User: What is the target, and where does the binder sit?

Advisor: It is a DDE domain-containing protein, possibly just one domain, from Candidatus Calditenuaceae archaeon HR02. The site spans strands and a neighbouring helical surface, mixing hydrophobic and charged side chains. All structures and outcomes here are computational predictions, not experimental measurements.

User: Here is the target: MFMGFLDGLRTPVPVVLYALFLIDDTEVRLGGSSAWFFIAYEPLERKILGMWLSWTRNQLVVERFLRELVRRFGRHPVYADGGSHYLAACKSLGLEHRV

And the starting nanobody, numbered sequentially rather than by an antibody scheme: QVQLQESGGGLVQAGGSLTLSCAVSGLTLIIANMGWFRQAPGKEREFVAAINSIEDKTYYTDSVKGRFTISRDNAKNTVFLQMNSLKPEDTAVYYCAADDRWFEGPPVDEEDYAYWGQGTQVTVSS

Predicted structure:
Amino acid sequence: MFMGFLDGLRTPVPVVLYALFLIDDTEVRLGGSSAWFFIAYEPLERKILGMWLSWTRNQLVVERFLRELVRRFGRHPVYADGGSHYLAACKSLGLEHRV
Amino acid sequence: QVQLQESGGGLVQAGGSLTLSCAVSGLTLIIANMGWFRQAPGKEREFVAAINSIEDKTYYTDSVKGRFTISRDNAKNTVFLQMNSLKPEDTAVYYCAADDRWFEGPPVDEEDYAYWGQGTQVTVSS
Repeated sequence: MFMGFLDGLRTPVPVVLYALFLIDDTEVRLGGSSAWFFIAYEPLERKILGMWLSWTRNQLVVERFLRELVRRFGRHPVYADGGSHYLAACKSLGLEHRV
Repeated sequence: QVQLQESGGGLVQAGGSLTLSCAVSGLTLIIANMGWFRQAPGKEREFVAAINSIEDKTYYTDSVKGRFTISRDNAKNTVFLQMNSLKPEDTAVYYCAADDRWFEGPPVDEEDYAYWGQGTQVTVSS
């Protein structure tokens, strides 16, 4: 393929097509206190998209995490547990929630 | 409350060097990303450099590669920007930025950072 405009594309521009977000969280002990580790994964690309360690686990922190995922990677269905904080955060952001 | 404080700015002749530092205080967990942005008079603020402590990766805008080096002292929560071979077009207010979340991809946009310093002036005379 030898079109002149392709010569101007020397900087890598990865085109990644994500299909879904798999979100999970787990409790982590830190110096006698508990925090929650959040992870977002795209299983079809086998790629971790985000990680965050938070002192709280509620709708507001999930919504903050999801909003940034959407800003960076686009809007996609969210696979997570059926917890009310995921349900509420997805509803608030207009994202499809799947269990 | 997270606070960022820049230092090390000043006036330097073209070809000279400066080291900027940024101290981060008030963090409750970890910092995933720290970076430097700059704003020249009459221009939009632009990305300069970033360092990610989770992946131990560094990122630079093309115009500073080979001249600027970002580094981090995790024990002190301090990031540095070593600026060598300075040019008049490097004249700007330099801002430190930080974020406690990690996301895939180069953290090169202003929206990637939750916390910002007040800025330090760097002036490069010809």

How do they meet?

Advisor: The binder's CDR3 pairs its backbone with the target's L49 and M51 and reaches helical R64, R71 and R72. CDR1 touches the target around W55.

User: Does binding get worse or better with F103->S + E111->D + D112->A in CDR3?

Advisor: Worse, the model suggests. Binder F103 packs against the target's G50, F65, E68, L69 and R72, E111 touches target R71, and D112 forms salt bridges with R71 and R72. No replacement keeps a steady contact, and the pose shifts. The starting sequence remains the working design.

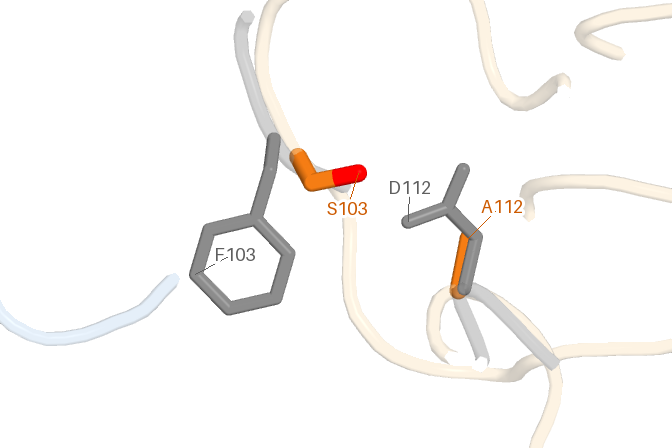
F103->S + D112->A, with the old binder overlaid on the new pose and no target residue near enough to draw; close-ups show old side chains gray, new ones orange and target residues blue. Here and below, any dashes link polar atoms that lie close in one sampled model; some don't hold up in repeat predictions, and the text doesn't count them.

User: Would you expect R101->Y to help the binder engage?

Advisor: No, it should hinder engagement severely. This CDR3 arginine lies against the target's W52 and R64, despite sharing the latter's charge. Tyrosine yields no reliable pose, perhaps because a rigid ring cannot follow arginine's flexible path.

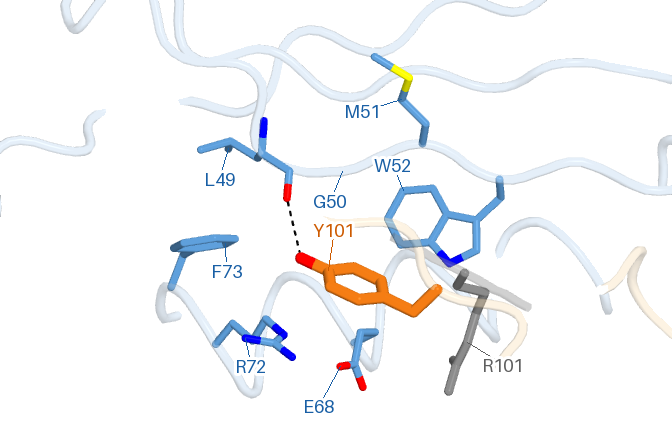
R101->Y near target M51, W52 and E68.

User: Is N33->T + E104->D + V108->I bad news for binding?

Advisor: No, predicted binding rises, and this becomes the working design. In CDR3, D104 keeps glutamate's packing on target K47, L49 and F73 and its backbone hydrogen bond to L49, adding a salt bridge with K47. Binder positions 33 and 108 make no steady contact before or after. Elsewhere, binder I31 gains target F37 and M51, and I54 gains M51, while binder L29 loses L53 and W55, and W102 loses L49. No single change can take the credit.

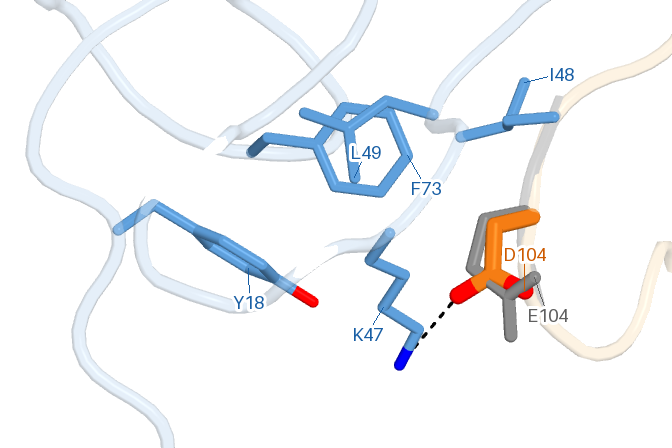
E104->D beside target K47, L49 and F73.

User: With W102->S, is the binder stronger or weaker?

Advisor: Much weaker, by prediction. This CDR3 tryptophan covers the target's I48, G50 and M51 and bonds backbone to backbone with M51. Serine gives no dependable pose, suggesting that the backbone pairing needs the ring's support.

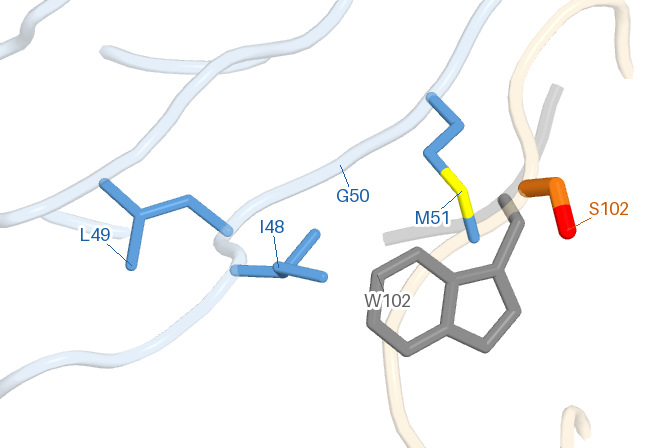
W102->S beside target I48, G50 and M51.

User: Does I30->L + F103->M + D112->L make binding worse or better?

Advisor: Far worse, the model predicts, with no trustworthy pose. Binder I30, in CDR1, touches target L53. Its branching changes just as F103 loses its ring and D112 its charge, so the blame cannot be divided.

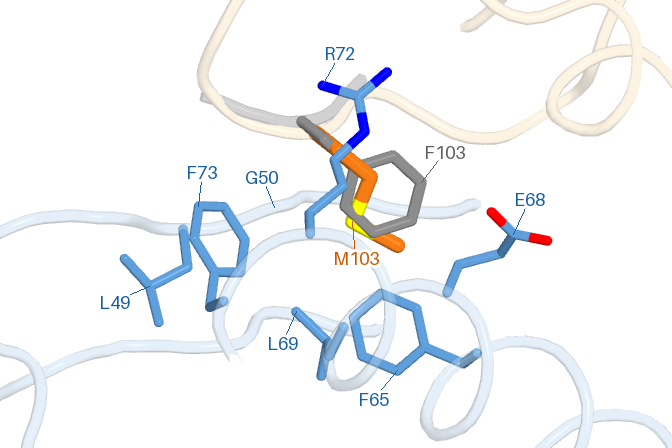
F103->M among target F65, L69 and R72.

User: Would D104->E help engagement?

Advisor: No, predicted engagement is about the same, so D104 stays. Glutamate loses the salt bridge to target K47 but retains the packing and backbone bond. The earlier gain therefore probably owes more to T33, I108 or both, perhaps through loop shape.

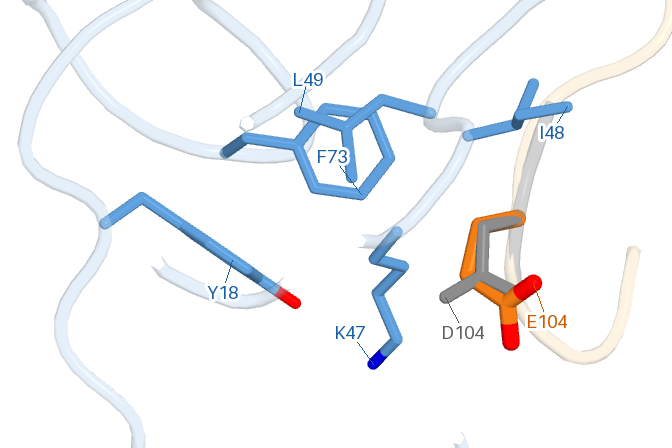
D104->E beside target K47, L49 and F73.

User: Is D112->W bad news?

Advisor: Yes, modelled binding suffers. Tryptophan still touches target R72, and binder W102 regains target L49, but the salt bridges to R71 and R72 disappear. They seem worth more than bulk, even though aspartate sits near the target's like-charged E68.

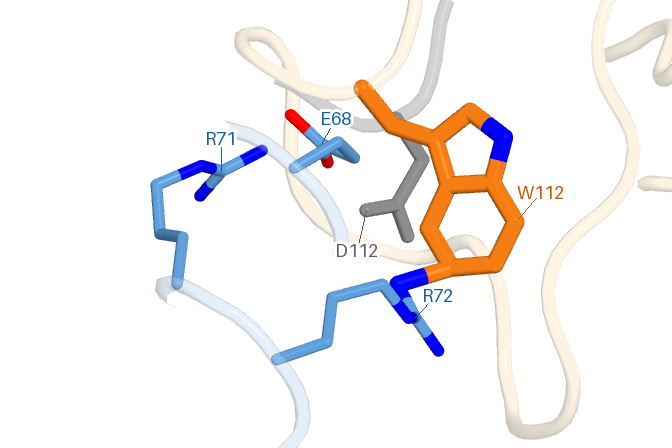
D112->W near target E68, R71 and R72.

User: Would A114->D give a stronger or weaker binder?

Advisor: Stronger, in the model. This CDR3 alanine only grazes target R64, whereas aspartate forms a salt bridge with it, which plausibly explains the gain. D114 joins the working design.

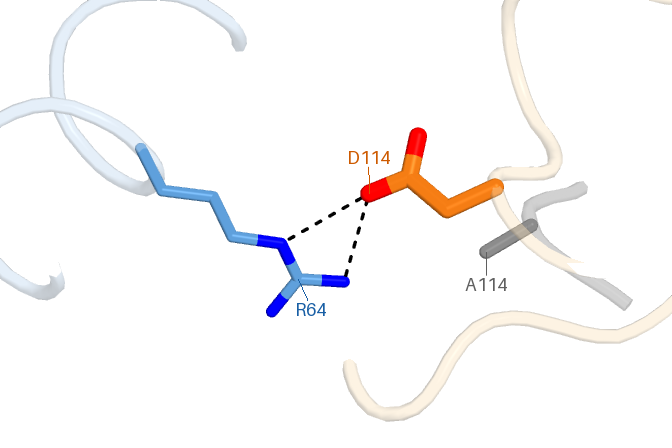
A114->D beside target R64.

User: Is binding worse or better with D100->N + D104->S + D114->E?

Advisor: Much worse, the prediction says. Binder N100 loses aspartate's hydrogen bond to target W52 and salt bridge to R64, and E114 hardly reaches R64. Binder D99 and R101 also let go of that arginine. S104 keeps the backbone pairing but trades its salt bridge with target K47 for a hydrogen bond. The collapse around R64 is a likely cause, though no change is isolated.

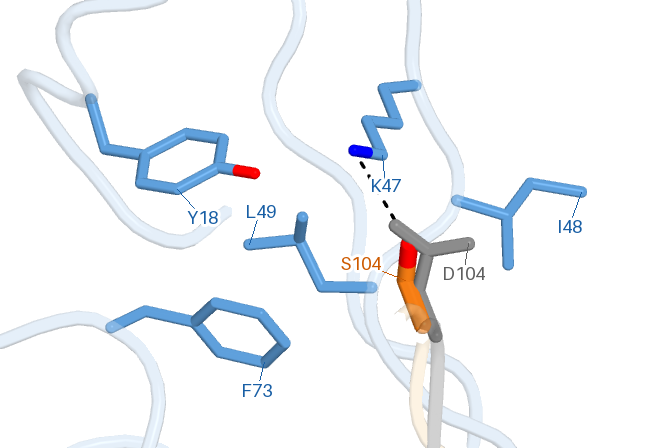
D104->S beside target K47, L49 and F73.

User: Should I31->N + R101->K + D112->I help?

Advisor: No, it should greatly hinder engagement, and no convincing pose emerges. Binder I31, in CDR1, fills a hydrophobic patch of target F37, M51, W52 and L53, an unlikely home for asparagine. R101 now also touches target E68 and hydrogen-bonds to R64's backbone, which lysine may not reproduce. Isoleucine cannot make D112's salt bridges.

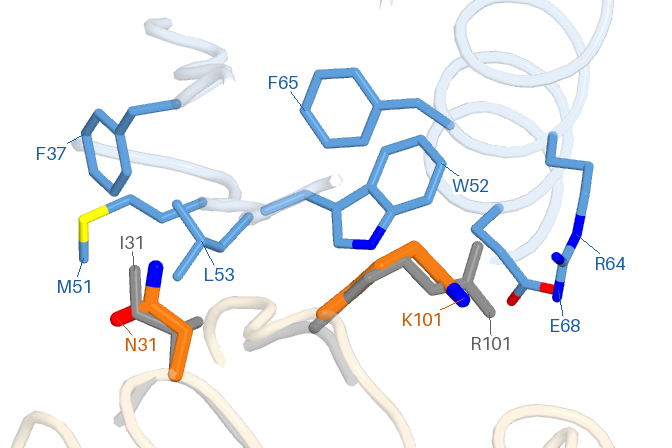
R101->K + I31->N near target F37, M51, W52 and R64.

User: Is I30->L + I31->T + E111->R bad news?

Advisor: Yes, predicted binding suffers badly. Binder position 30 loses the target's L30 and L53, and T31 only brushes target F37 and L53. Binder R111 puts a positive charge near target R71, where glutamate has a salt bridge. Binder D99 also switches from target R64 to R72, and D104 leaves F73. Lost packing and repulsion may both contribute.

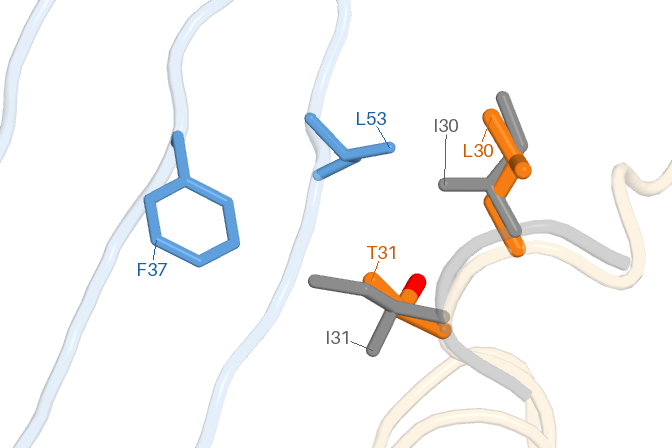
I31->T + I30->L near target F37 and L53, with the old binder overlaid on the new pose.

User: Does F103->L leave the binder stronger or weaker?

Advisor: Far weaker, as computed, and without a credible pose. Leucine is hydrophobic too, so phenylalanine's size and flat shape probably matter in the space between target G50 and the helix.

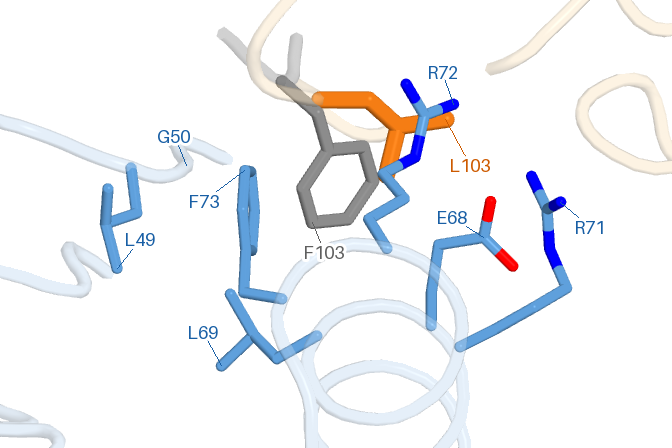
F103->L near target G50, L69 and R72, with the variant overlaid on the earlier pose.

User: Worse or better with I31->R + R101->E + D112->W?

Advisor: Far worse, most likely; the model cannot place the binder with confidence. The changes put charge into I31's hydrophobic patch, reverse R101's charge near target E68 and remove D112's acid. Only the last is known to hurt the prediction alone.

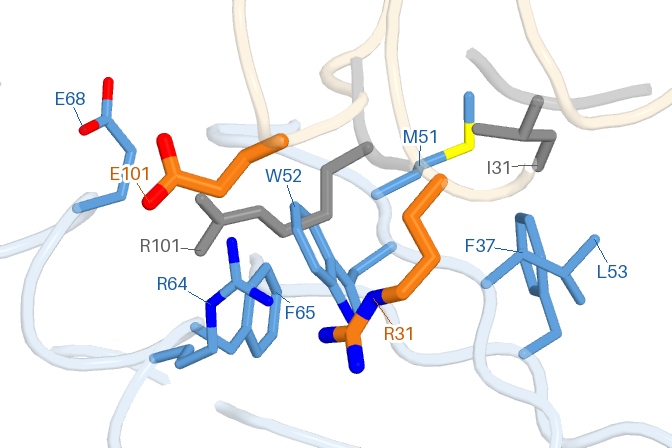
R101->E + I31->R near target F37, M51, R64 and E68.

User: Would you expect I54->G to help?

Advisor: No, it should hinder engagement sharply. This CDR2 isoleucine rests on target M51, and glycine makes no lasting contact. That modest loss hardly explains so large a drop; glycine may also loosen the loop.

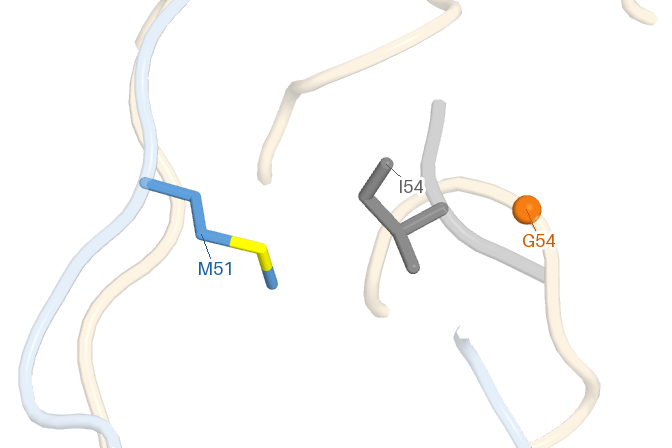
I54->G beside target M51.

User: Is D104->Y bad news?

Advisor: Yes, computed binding falls steeply, leaving no reliable pose. Both acids fit beside target K47, L49 and F73, so tyrosine may be too bulky, or the missing charge may matter.

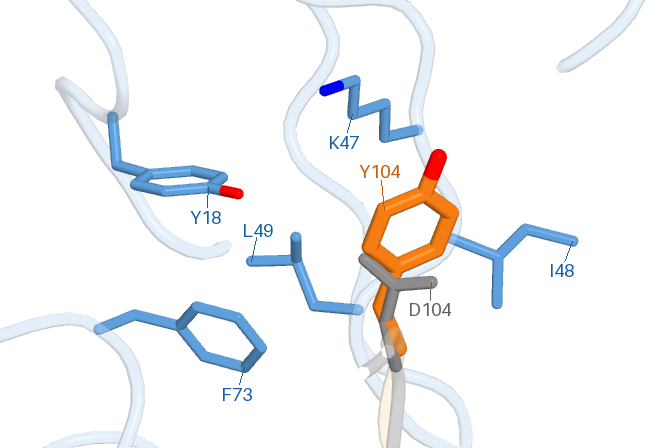
D104->Y beside target K47, L49 and F73.

User: Stronger or weaker with N52->Q + E55->D + D104->I?

Advisor: Much weaker, by prediction, with the pose uncertain. Binder N52 and E55, in CDR2, have no steady target contacts to lose. Branched, uncharged isoleucine may disturb the pairing with target L49, but indirect CDR2 effects remain possible.

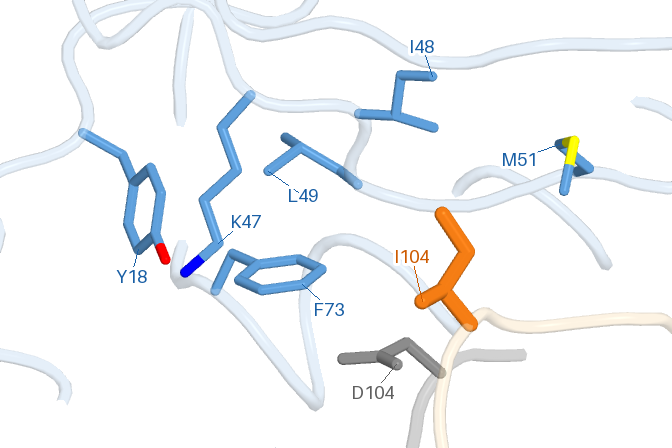
D104->I beside target K47, L49 and F73.

User: Which design is best overall?

Advisor: The one carrying N33->T + E104->D + V108->I + A114->D. It is predicted to bind far better than the start, with moderate confidence in its interface.

Its sequence is: QVQLQESGGGLVQAGGSLTLSCAVSGLTLIIATMGWFRQAPGKEREFVAAINSIEDKTYYTDSVKGRFTISRDNAKNTVFLQMNSLKPEDTAVYYCAADDRWFDGPPIDEEDYDYWGQGTQVTVSS

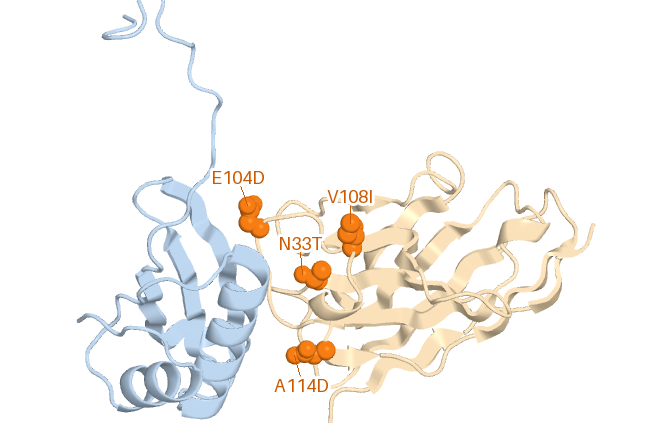
The final complex, with the target pale blue, the binder pale orange and changed side chains as orange spheres.

User: What does this target want from a binder?

Advisor: The predictions favor large aromatics at binder W102 and F103, against the target's strand and helix, with R101 beside them and either aspartate or glutamate at 104. They favor acids facing the target's arginines: D99, D100 and D114 at R64, and E111 and D112 at R71 and R72. Binder I54 covers target M51, and I30 and I31 add hydrophobic packing, although the evidence for those two, D100 and E111 comes from combined changes, and D99 is never varied.

They argue against shrinking the aromatics or I54, putting tyrosine at 101 or 104, and trading salt bridges to those arginines for hydrophobic bulk.